The binder covers a patch of strands and adjoining loops on a secretion system C-terminal sorting domain-containing protein from Epilithonimonas. The sequence shown may be just one domain of that protein, and the binder is a nanobody (VHH) of 118 residues.

Target sequence: MAIVKIFPNPVQDYVNIESEKNFIAYEIIDGSGKSILNKDFKSPKIDISNLKTGVYFIKLKSLSNETNVVKFIKK

Starting nanobody sequence: QVQLVESGGGLVQAGGSLRLSCVVSGSISSIYVLGWYRQAPGKQRELVAAISNSGKIHYVDSVKGRFTISKDNAKKTVYLQMNSLKPEDTADYFCNLADLERGFREVWGQGTQVTVSS

Here is the predicted structure of the unmutated complex.
């Protein structure tokens, strides 16, 4: 079982992802279940400065065929 | 609408080599993973190797140094070069496409059998 930590939470501009896994893509989903964006995972520091305040989920996909979902709060 | 067709399986003696091919037809998103999985009789399907749209590669430990995954973007084809084959590699081999722009949806091929005799 791999642990994925995100910080800060709540977050203003940048979400940092900490994990042993090699992620290749992420998807951000808003509180209503709407997909907001999908991008290559090129950096563990993700710019969310353009999101509205609210609750979000980030789905992270690894090359080892694992998917992790983590909740964050945009302030 | 996306289809995957595997080929290149067969019977081979231990220590031998085979090259599997998987041809992708239809439209593929710009962010994806192509992979090879295998399933031996009575066992669960397991990942063997994967390659991303950007060329990042992952192998499971049991095949590292023996198997090589590669892709040809112009031919929309992913390959698995299998060297130093062992009887334990006997399985049905499946190509998989994970579309990372469409909810991480997966598409599977129908498989190609690899049998390694001792």
């Amino acid at each position: 079982m791999a642990i994925v930590k995100i910080f800060p939470n709540p977050v203003q501009d940048y979400v940092n992802i900490e994990s042993e896994k090699n992620f290749i893509a992420y998807e951000i989903i808003d509180g209503s279940g709407k997909s907001i964006l999908n991008k290559d995972f090129k950096s563990p520091k993700i710019d969310i400065s353009n999101l509205k305040t609210g609750v979000y989920f980030i789905k992270l996909k690894s090359l080892s065929n694992e998917t992790n979902v983590v909740k964050f709060i945009k302030k | 609408q996306v289809q995957l067709v595997e080929s290149g399986g067969g019977l081979v003696q231990a220590g031998g080599s085979l090259r599997l091919s998987c041809v992708v037809s239809g439209s593929i998103s710009s962010i994806y993973v192509l992979g090879w999985y295998r399933q031996a009789p009575g066992k669960q399907r397991e990942l063997v190797a994967a390659i991303s749209n950007s060329g990042k590669i992952h192998y499971v430990d049991s095949v590292k140094g023996r198997f090589t995954i590669s892709k040809d973007n112009a031919k929309k084809t992913v390959y698995l070069q299998m060297n130093s084959l062992k009887p334990e590699d006997t399985a049905d081999y499946f190509c998989n496409l994970a579309d990372l722009e469409r909810g991480f949806r997966e598409v599977w091929g129908q498989g190609t059998q690899v049998t390694v005799s001792s």

Numbering runs sequentially along each chain rather than by an antibody scheme. On the target, the strands contribute Ile24 to Glu27, Asn38 to Asp40, Lys59 to Ser62, Asn65 and Thr67, and the loops contribute Asn22, Phe23, Ser35, Phe41, Leu63 and Ser64.

All structures and effects on binding are computed estimates, untested by experiment. Each variant carries mutations in the nanobody and is compared with the reference, the best design up to that point. The first reference is the starting sequence, which cannot be placed reliably on the target.

## Variant 1

Predicted affinity for the target after L100V and E101P is reduced. These CDR3 mutations shorten a hydrophobic side chain and replace an acid with rigid proline. Neither design has a dependable binding mode, so contacts cannot explain the difference, and the starting sequence remains the reference.

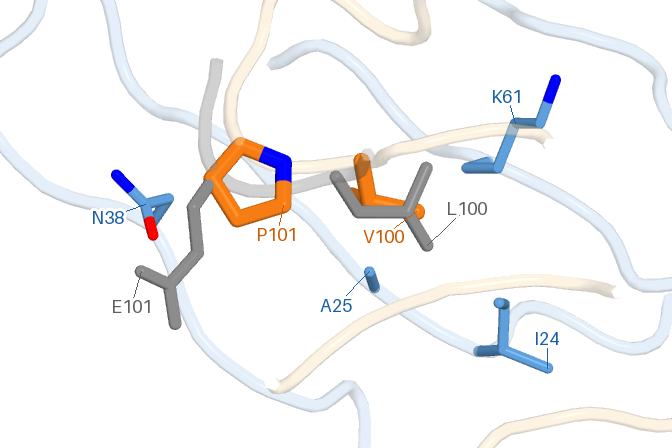
L100V and E101P with target Ile24, Ala25, Asn38 and Lys61, with old side chains in gray, new ones in orange and target residues in blue. Only one of the repeated predictions is pictured each time, with dashes for its possible hydrogen bonds; some don't hold up in repeat predictions, and the text doesn't count them.

## Variant 2

The model indicates that L100D, E101T and E106R weaken the interface. They rearrange the charges of CDR3 and remove a hydrophobic side chain. The binder's position is still uncertain, leaving no contacts to interpret, and the mutations are dropped.

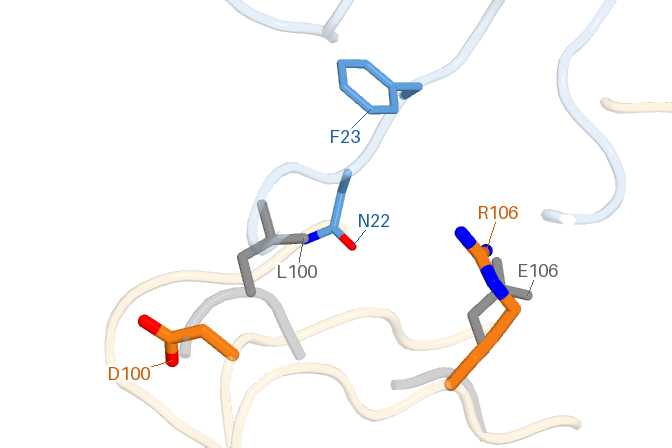
L100D and E106R with target Asn22 and Phe23, the old binder superposed on the new pose.

## Variant 3

In this binder, K56R, E101G and F104W greatly boost predicted binding, and a defined complex emerges. In CDR3, Trp104 lies across two target strands, against Ala25, Tyr26, Glu27, Lys59, Leu60 and Lys61, while Gly101 grazes target Asn38. In CDR2, Arg56 hydrogen-bonds to the backbone of target Phe23 and rests against Ile24.

A broad indole ring plausibly suits the hydrocarbon stems of the target's lysines, and glycine may help the loop bend, although the individual contributions are unresolved. This variant becomes the reference.

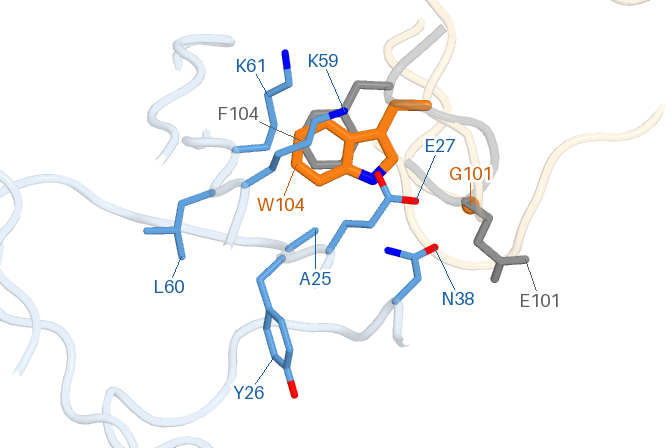
F104W and E101G with target Ala25 to Glu27, Asn38 and Lys59 to Lys61.

## Variant 4

When N53Q and E106R are introduced into the reference, predicted binding declines sharply. Beforehand, Asn53 in CDR2 brushes target Asp40, and Glu106 in CDR3 hydrogen-bonds to target Asn65. Afterward, the binder has no reliable placement. Arginine cannot accept a hydrogen bond as glutamate does, which may contribute. Neither mutation is kept.

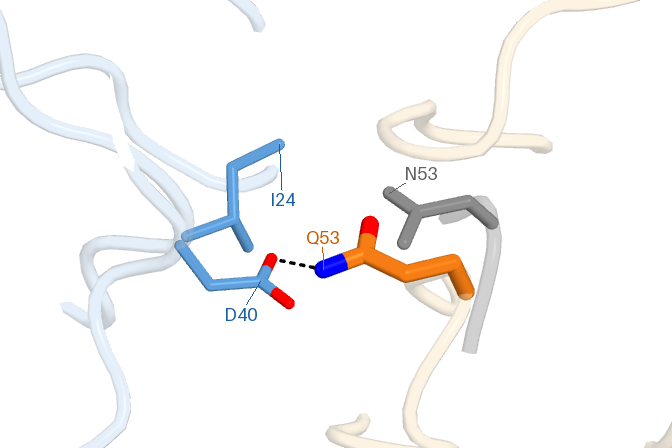
N53Q with target Ile24 and Asp40.

## Variant 5

Computed affinity following S52R, G103D and E106T decreases steeply, and the binding mode becomes uncertain. In the reference, Ser52 in CDR2 sits at the edge of target Leu63, the Gly103 backbone hydrogen-bonds to target Glu27, and Glu106 reaches target Asn65. Arginine may be too bulky, aspartate may repel Glu27, and threonine may be too short. The reference stands.

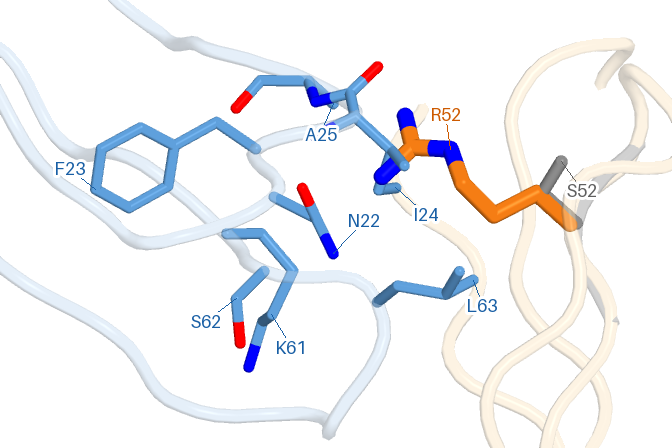
S52R with target Asn22 to Ala25 and Lys61 to Leu63, the variant superposed on the earlier design's pose.

## Variant 6

With A98N and R102P, both in CDR3, the modeled hold on the target tightens. Ala98 only skims target Asn65, whereas the amide of Asn98 hydrogen-bonds to both Asn65 and Lys61. Arg102 contacts target Ser35 and hydrogen-bonds with the Ile36 backbone and Asn38, while Pro102 simply leans on Asn38. Binder Trp104 also gains a hydrogen bond to Asn38.

The new polar contacts, perhaps with a stiffer loop, appear to outweigh those surrendered. Both mutations are carried forward.

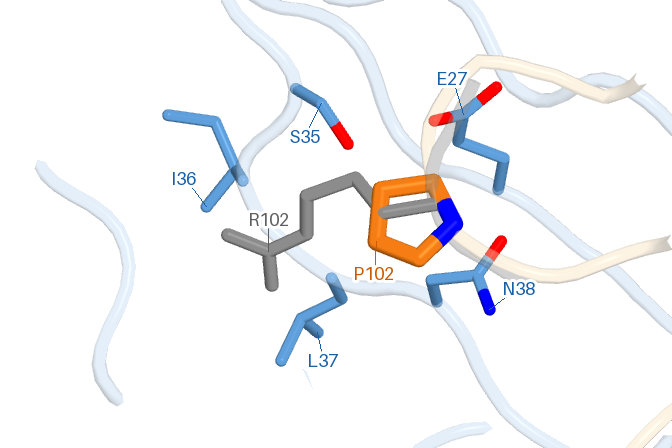
R102P with target Glu27 and Ser35 to Asn38.

## Variant 7

Predicted affinity after L100R and W104D is greatly reduced, with no dependable complex remaining. In the reference, Leu100 nestles against target Ile24, Ala25 and Lys61, and its backbone hydrogen-bonds to Asn38. Trp104 covers the adjacent strand surface. Replacing both with charged residues probably dismantles the nonpolar center of the interface. The variant is discarded.

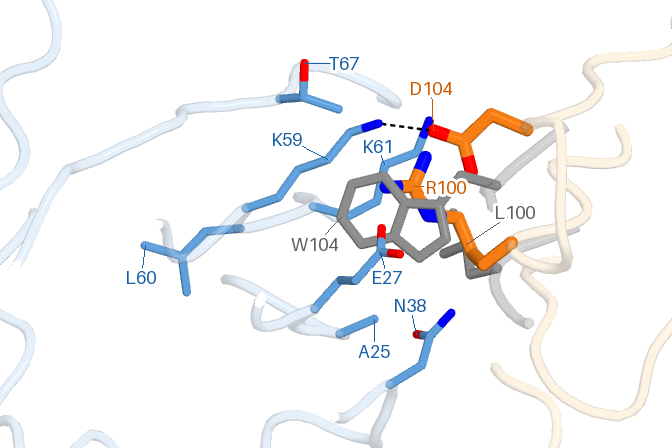
W104D and L100R with target Ala25, Glu27, Asn38, Lys59 to Lys61 and Thr67.

## Variant 8

The model indicates that Y32F and V33L, in CDR1, greatly strengthen the interface. Tyr32 has no persistent contact, and Phe32 only lightly meets target Ile24. Leu33 keeps valine's contacts with target Ile24 and Leu63 and extends to Asn65, suggesting that it fills this partly hydrophobic patch better.

Elsewhere, binder Asn53 gains a hydrogen bond to target Asp40, and binder Arg56 settles against target Leu63 as binder Ala50 loses that contact. This variant becomes the reference.

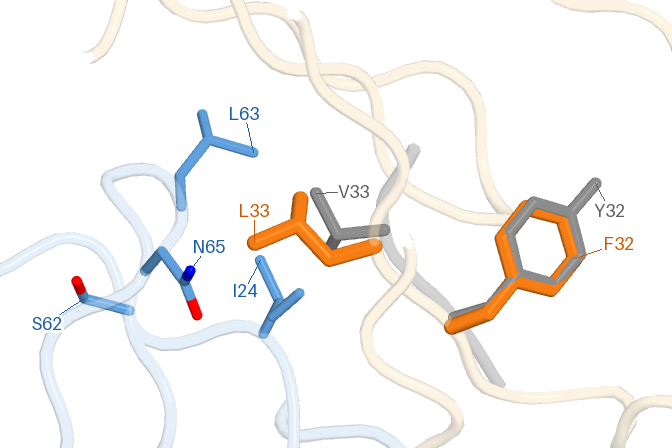
V33L and Y32F with target Ile24, Ser62, Leu63 and Asn65.

## Variant 9

In this binder, L33V and P102L strongly reduce predicted binding. Val33 no longer reaches target Asn65, and Leu102 merely grazes target Ser35 and Asn38 in place of proline's firmer contact with Asn38. The Asn53 bond to target Asp40 and the Arg56 contact with target Leu63 also disappear.

These two contacts come and go with Leu33, suggesting that it helps seat CDR2, although losing proline may also contribute to the decline. The reference is retained.

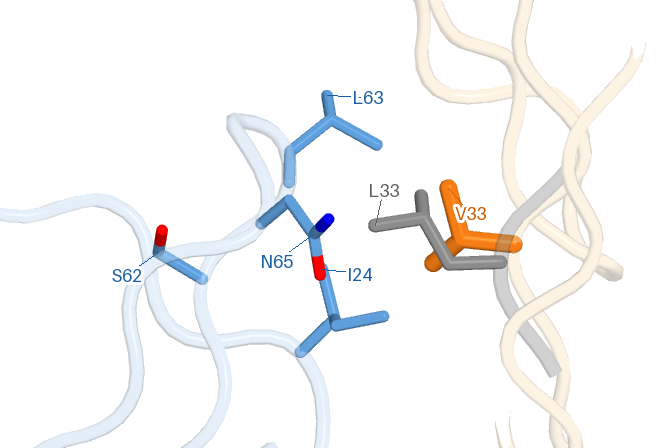
L33V with target Ile24, Ser62, Leu63 and Asn65.

## Variant 10

When N53S and H58K are introduced into CDR2, predicted binding holds roughly steady. Ser53 gives up the hydrogen bond to target Asp40 and stays in marginal contact. Lys58 lies against target Leu63 and Ser64, as histidine does. Both positions seem to allow some latitude, but the reference is unchanged.

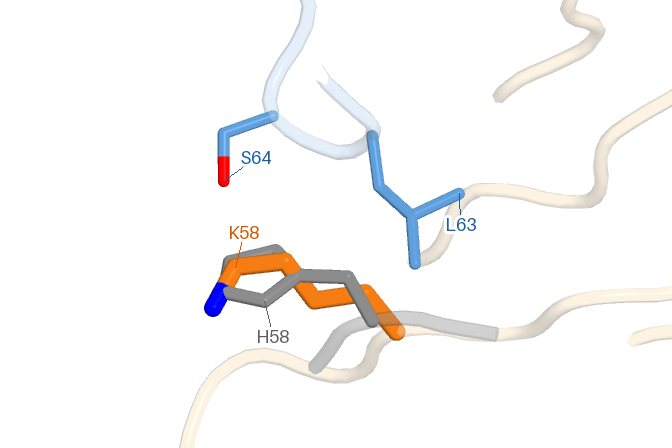
H58K with target Leu63 and Ser64.

## Variant 11

Computed affinity following G101N, W104F and E106R decreases markedly, and the binder can no longer be placed with confidence. The mutations add a side chain beside target Asn38, shrink the ring spanning the target strands, and reverse the charge of the residue bonded to target Asn65. Phenylalanine may be an inadequate substitute for tryptophan, but any of the three could be responsible. None is kept.

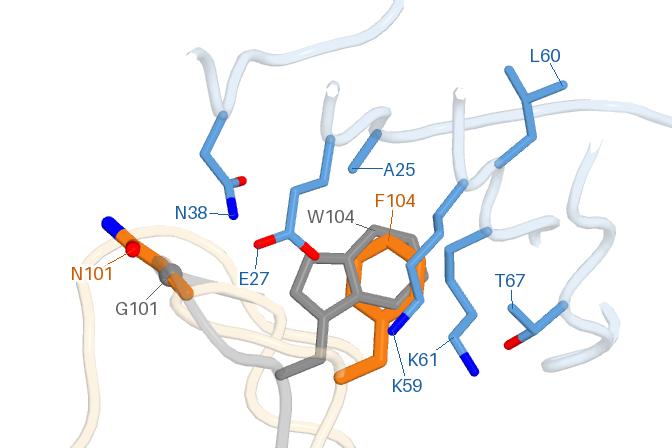
W104F and G101N with target Ala25, Glu27, Asn38, Lys59 to Lys61 and Thr67.

## Variant 12

With N96Q, P102N and W104E, the modeled hold loosens considerably. Gln96 in CDR3 skims target Asn65 as Asn96 does, and Asn102 loses proline's contact with target Asn38. Glu104 forms salt bridges with target Lys59 and Lys61 in place of tryptophan's broad coverage.

Binder Ile31 also leaves target Asp40, Asn98 loses its bond to target Lys61, and the Leu100 backbone loses its bond to target Asn38. Exposed charge pairs seem a poor exchange for buried surface. The variant is rejected.

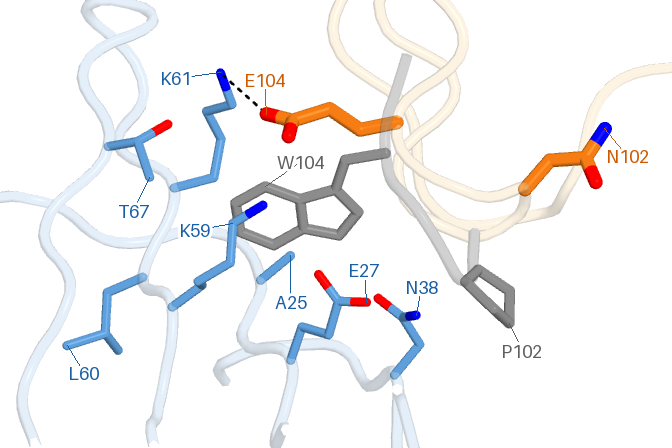
W104E and P102N with target Ala25, Glu27, Asn38, Lys59 to Lys61 and Thr67.

## Variant 13

Predicted affinity after F32L, N53E and R56N is much reduced. Leu32 meets target Ile24 as lightly as phenylalanine does. Glu53 loses contact with target Asp40, plausibly through charge repulsion. Asn56 stays against target Leu63 but lacks arginine's bond to the Phe23 backbone, probably for want of reach. Binder Leu33 gains contact with target Lys61, while Asn98 loses its bond there. The reference stands.

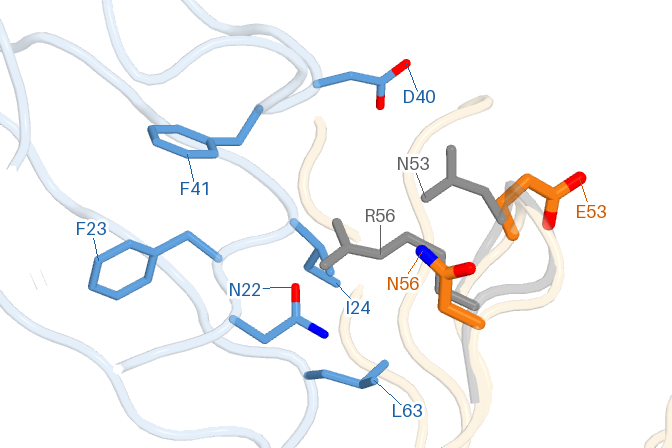
R56N and N53E with target Asn22 to Ile24, Asp40, Phe41 and Leu63.

## Variant 14

The model indicates that S52L, N96T and W104D severely weaken the interface, leaving the binding mode unresolved. Ser52 in the reference fits against target Ile24, where leucine may be crowded, and Asn96 is only peripheral to target Asn65. Removal of the Trp104 ring is a likely contributor, as in variants 7 and 12. The mutations are dropped.

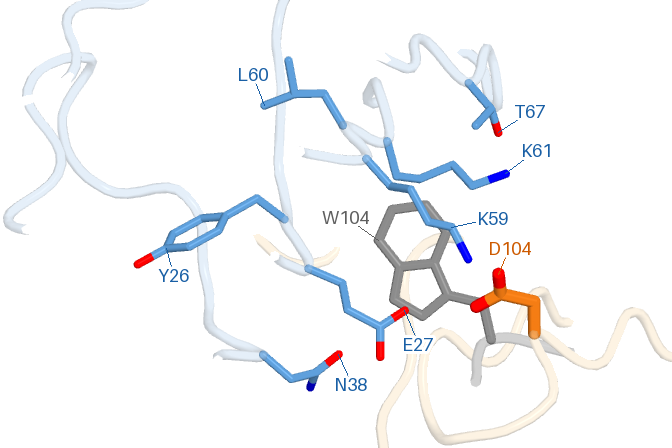
W104D with target Tyr26, Glu27, Asn38, Lys59 to Lys61 and Thr67, the variant superposed on the earlier design's pose.

## Variant 15

In this binder, I31V, N53A and G101Y substantially reduce predicted binding. Ile31 in CDR1 rests on target Lys39 and Asp40, whereas the shorter valine only brushes Ala25 and Asp40. Ala53 loses the bond to Asp40, and Tyr101, despite its size, merely grazes target Asn38.

Because variant 10 tolerates losing the Asp40 bond, poorer packing at position 31 or loop strain at 101 may matter more. The reference is retained.

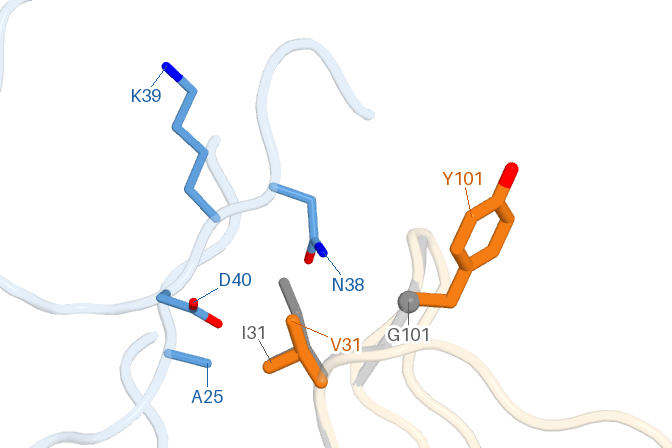
I31V and G101Y with target Ala25 and Asn38 to Asp40.

## Variant 16

When N53Y and G103K are introduced, predicted binding declines sharply. Tyr53 trades the bond to target Asp40 for packing against it and a bond to the target Ile24 backbone. Lys103 loses glycine's backbone bond to target Glu27 without forming a salt bridge, and binder Pro102 leaves target Asn38. The CDR3 turn may depend on a conformation that favors glycine. Neither mutation is kept.

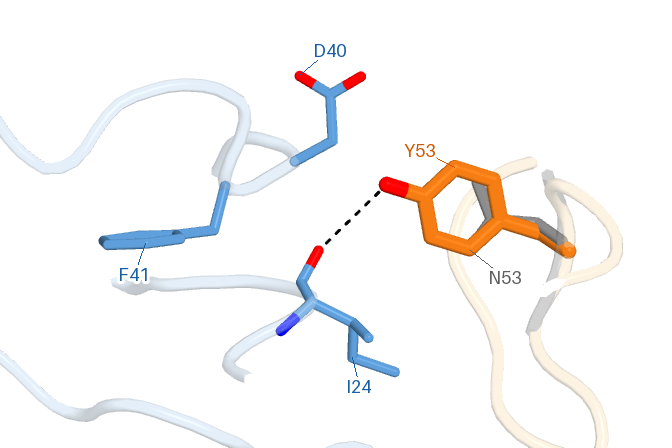
N53Y with target Ile24, Asp40 and Phe41.

## Variant 17

Computed affinity following S52P, N98Y and G101F decreases greatly, and no reliable complex is obtained. Proline may distort CDR2 beside target Ile24, tyrosine may be too large to reproduce the Asn98 bonds to target Lys61 and Asn65, and phenylalanine restricts the loop near target Asn38. These effects cannot be separated, and the variant is discarded.

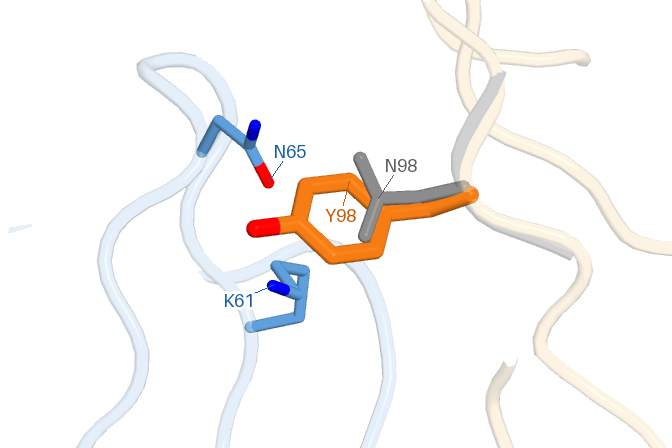
N98Y with target Lys61 and Asn65, the variant superposed on the earlier design's pose.

## Variant 18

With L100F and G103Y, the modeled hold loosens markedly. Phe100 keeps leucine's contacts with target Ile24, Ala25 and Lys61, but the backbone bond to target Asn38 shifts to binder Gly101. Tyr103 loses the bond to target Glu27, Pro102 leaves Asn38, and Trp104 loses target Leu60. The resemblance to variant 16 suggests that a side chain at 103 disturbs the turn. The reference stands.

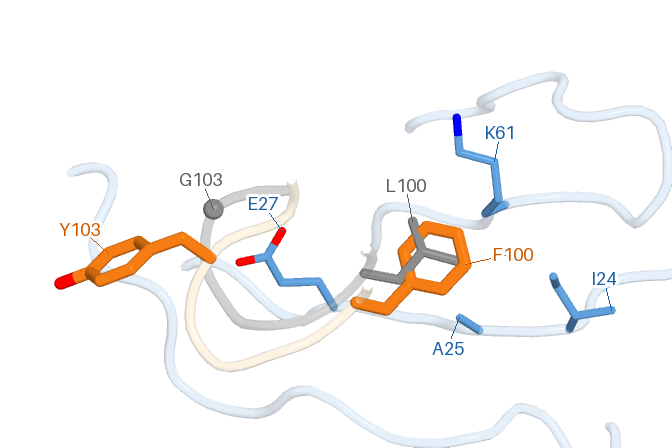
L100F and G103Y with target Ile24, Ala25, Glu27 and Lys61.

## Final design and target preferences

The best design is variant 8, which carries Y32F, V33L, K56R, A98N, E101G, R102P and F104W. It is predicted to bind far better than the starting nanobody, with a confidently modeled interface.

Final sequence: QVQLVESGGGLVQAGGSLRLSCVVSGSISSIFLLGWYRQAPGKQRELVAAISNSGRIHYVDSVKGRFTISKDNAKKTVYLQMNSLKPEDTADYFCNLNDLGPGWREVWGQGTQVTVSS

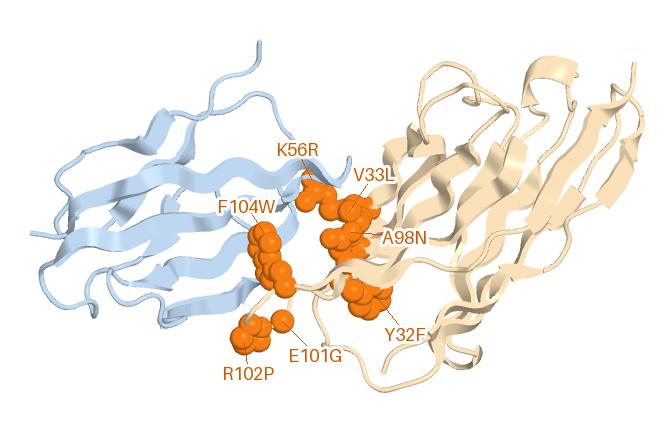
The final complex, with the target in pale blue, the binder in pale orange and side chains that differ from the start as orange spheres.

The predictions favor nonpolar coverage of the target's strands, though each preference is inferred from mutations made in combination. In the binder, Trp104 spans target Ala25 to Glu27 and Lys59 to Lys61, Leu100 meets Ile24 and Ala25, Leu33 bridges Ile24 and Leu63, and Ile31 covers Lys39 and Asp40. A Gly101–Pro102–Gly103 turn appears to suit the surface at target Asn38 and Glu27.

Around this center, the predictions favor polar groups of suitable reach: binder Arg56 for the target Phe23 backbone, Asn98 for Lys61 and Asn65, and Glu106 and framework Tyr37 for Asn65. Binder His58 and framework Leu47 lie against target Ser64. Position 52 seems to need a small residue such as serine, while serine at 53 and lysine at 58 are tolerated together.

The predictions disfavor charged residues at binder positions 100 and 104, even where salt bridges form, along with replacement of either turn glycine, loss of Glu106, and an acid facing target Asp40.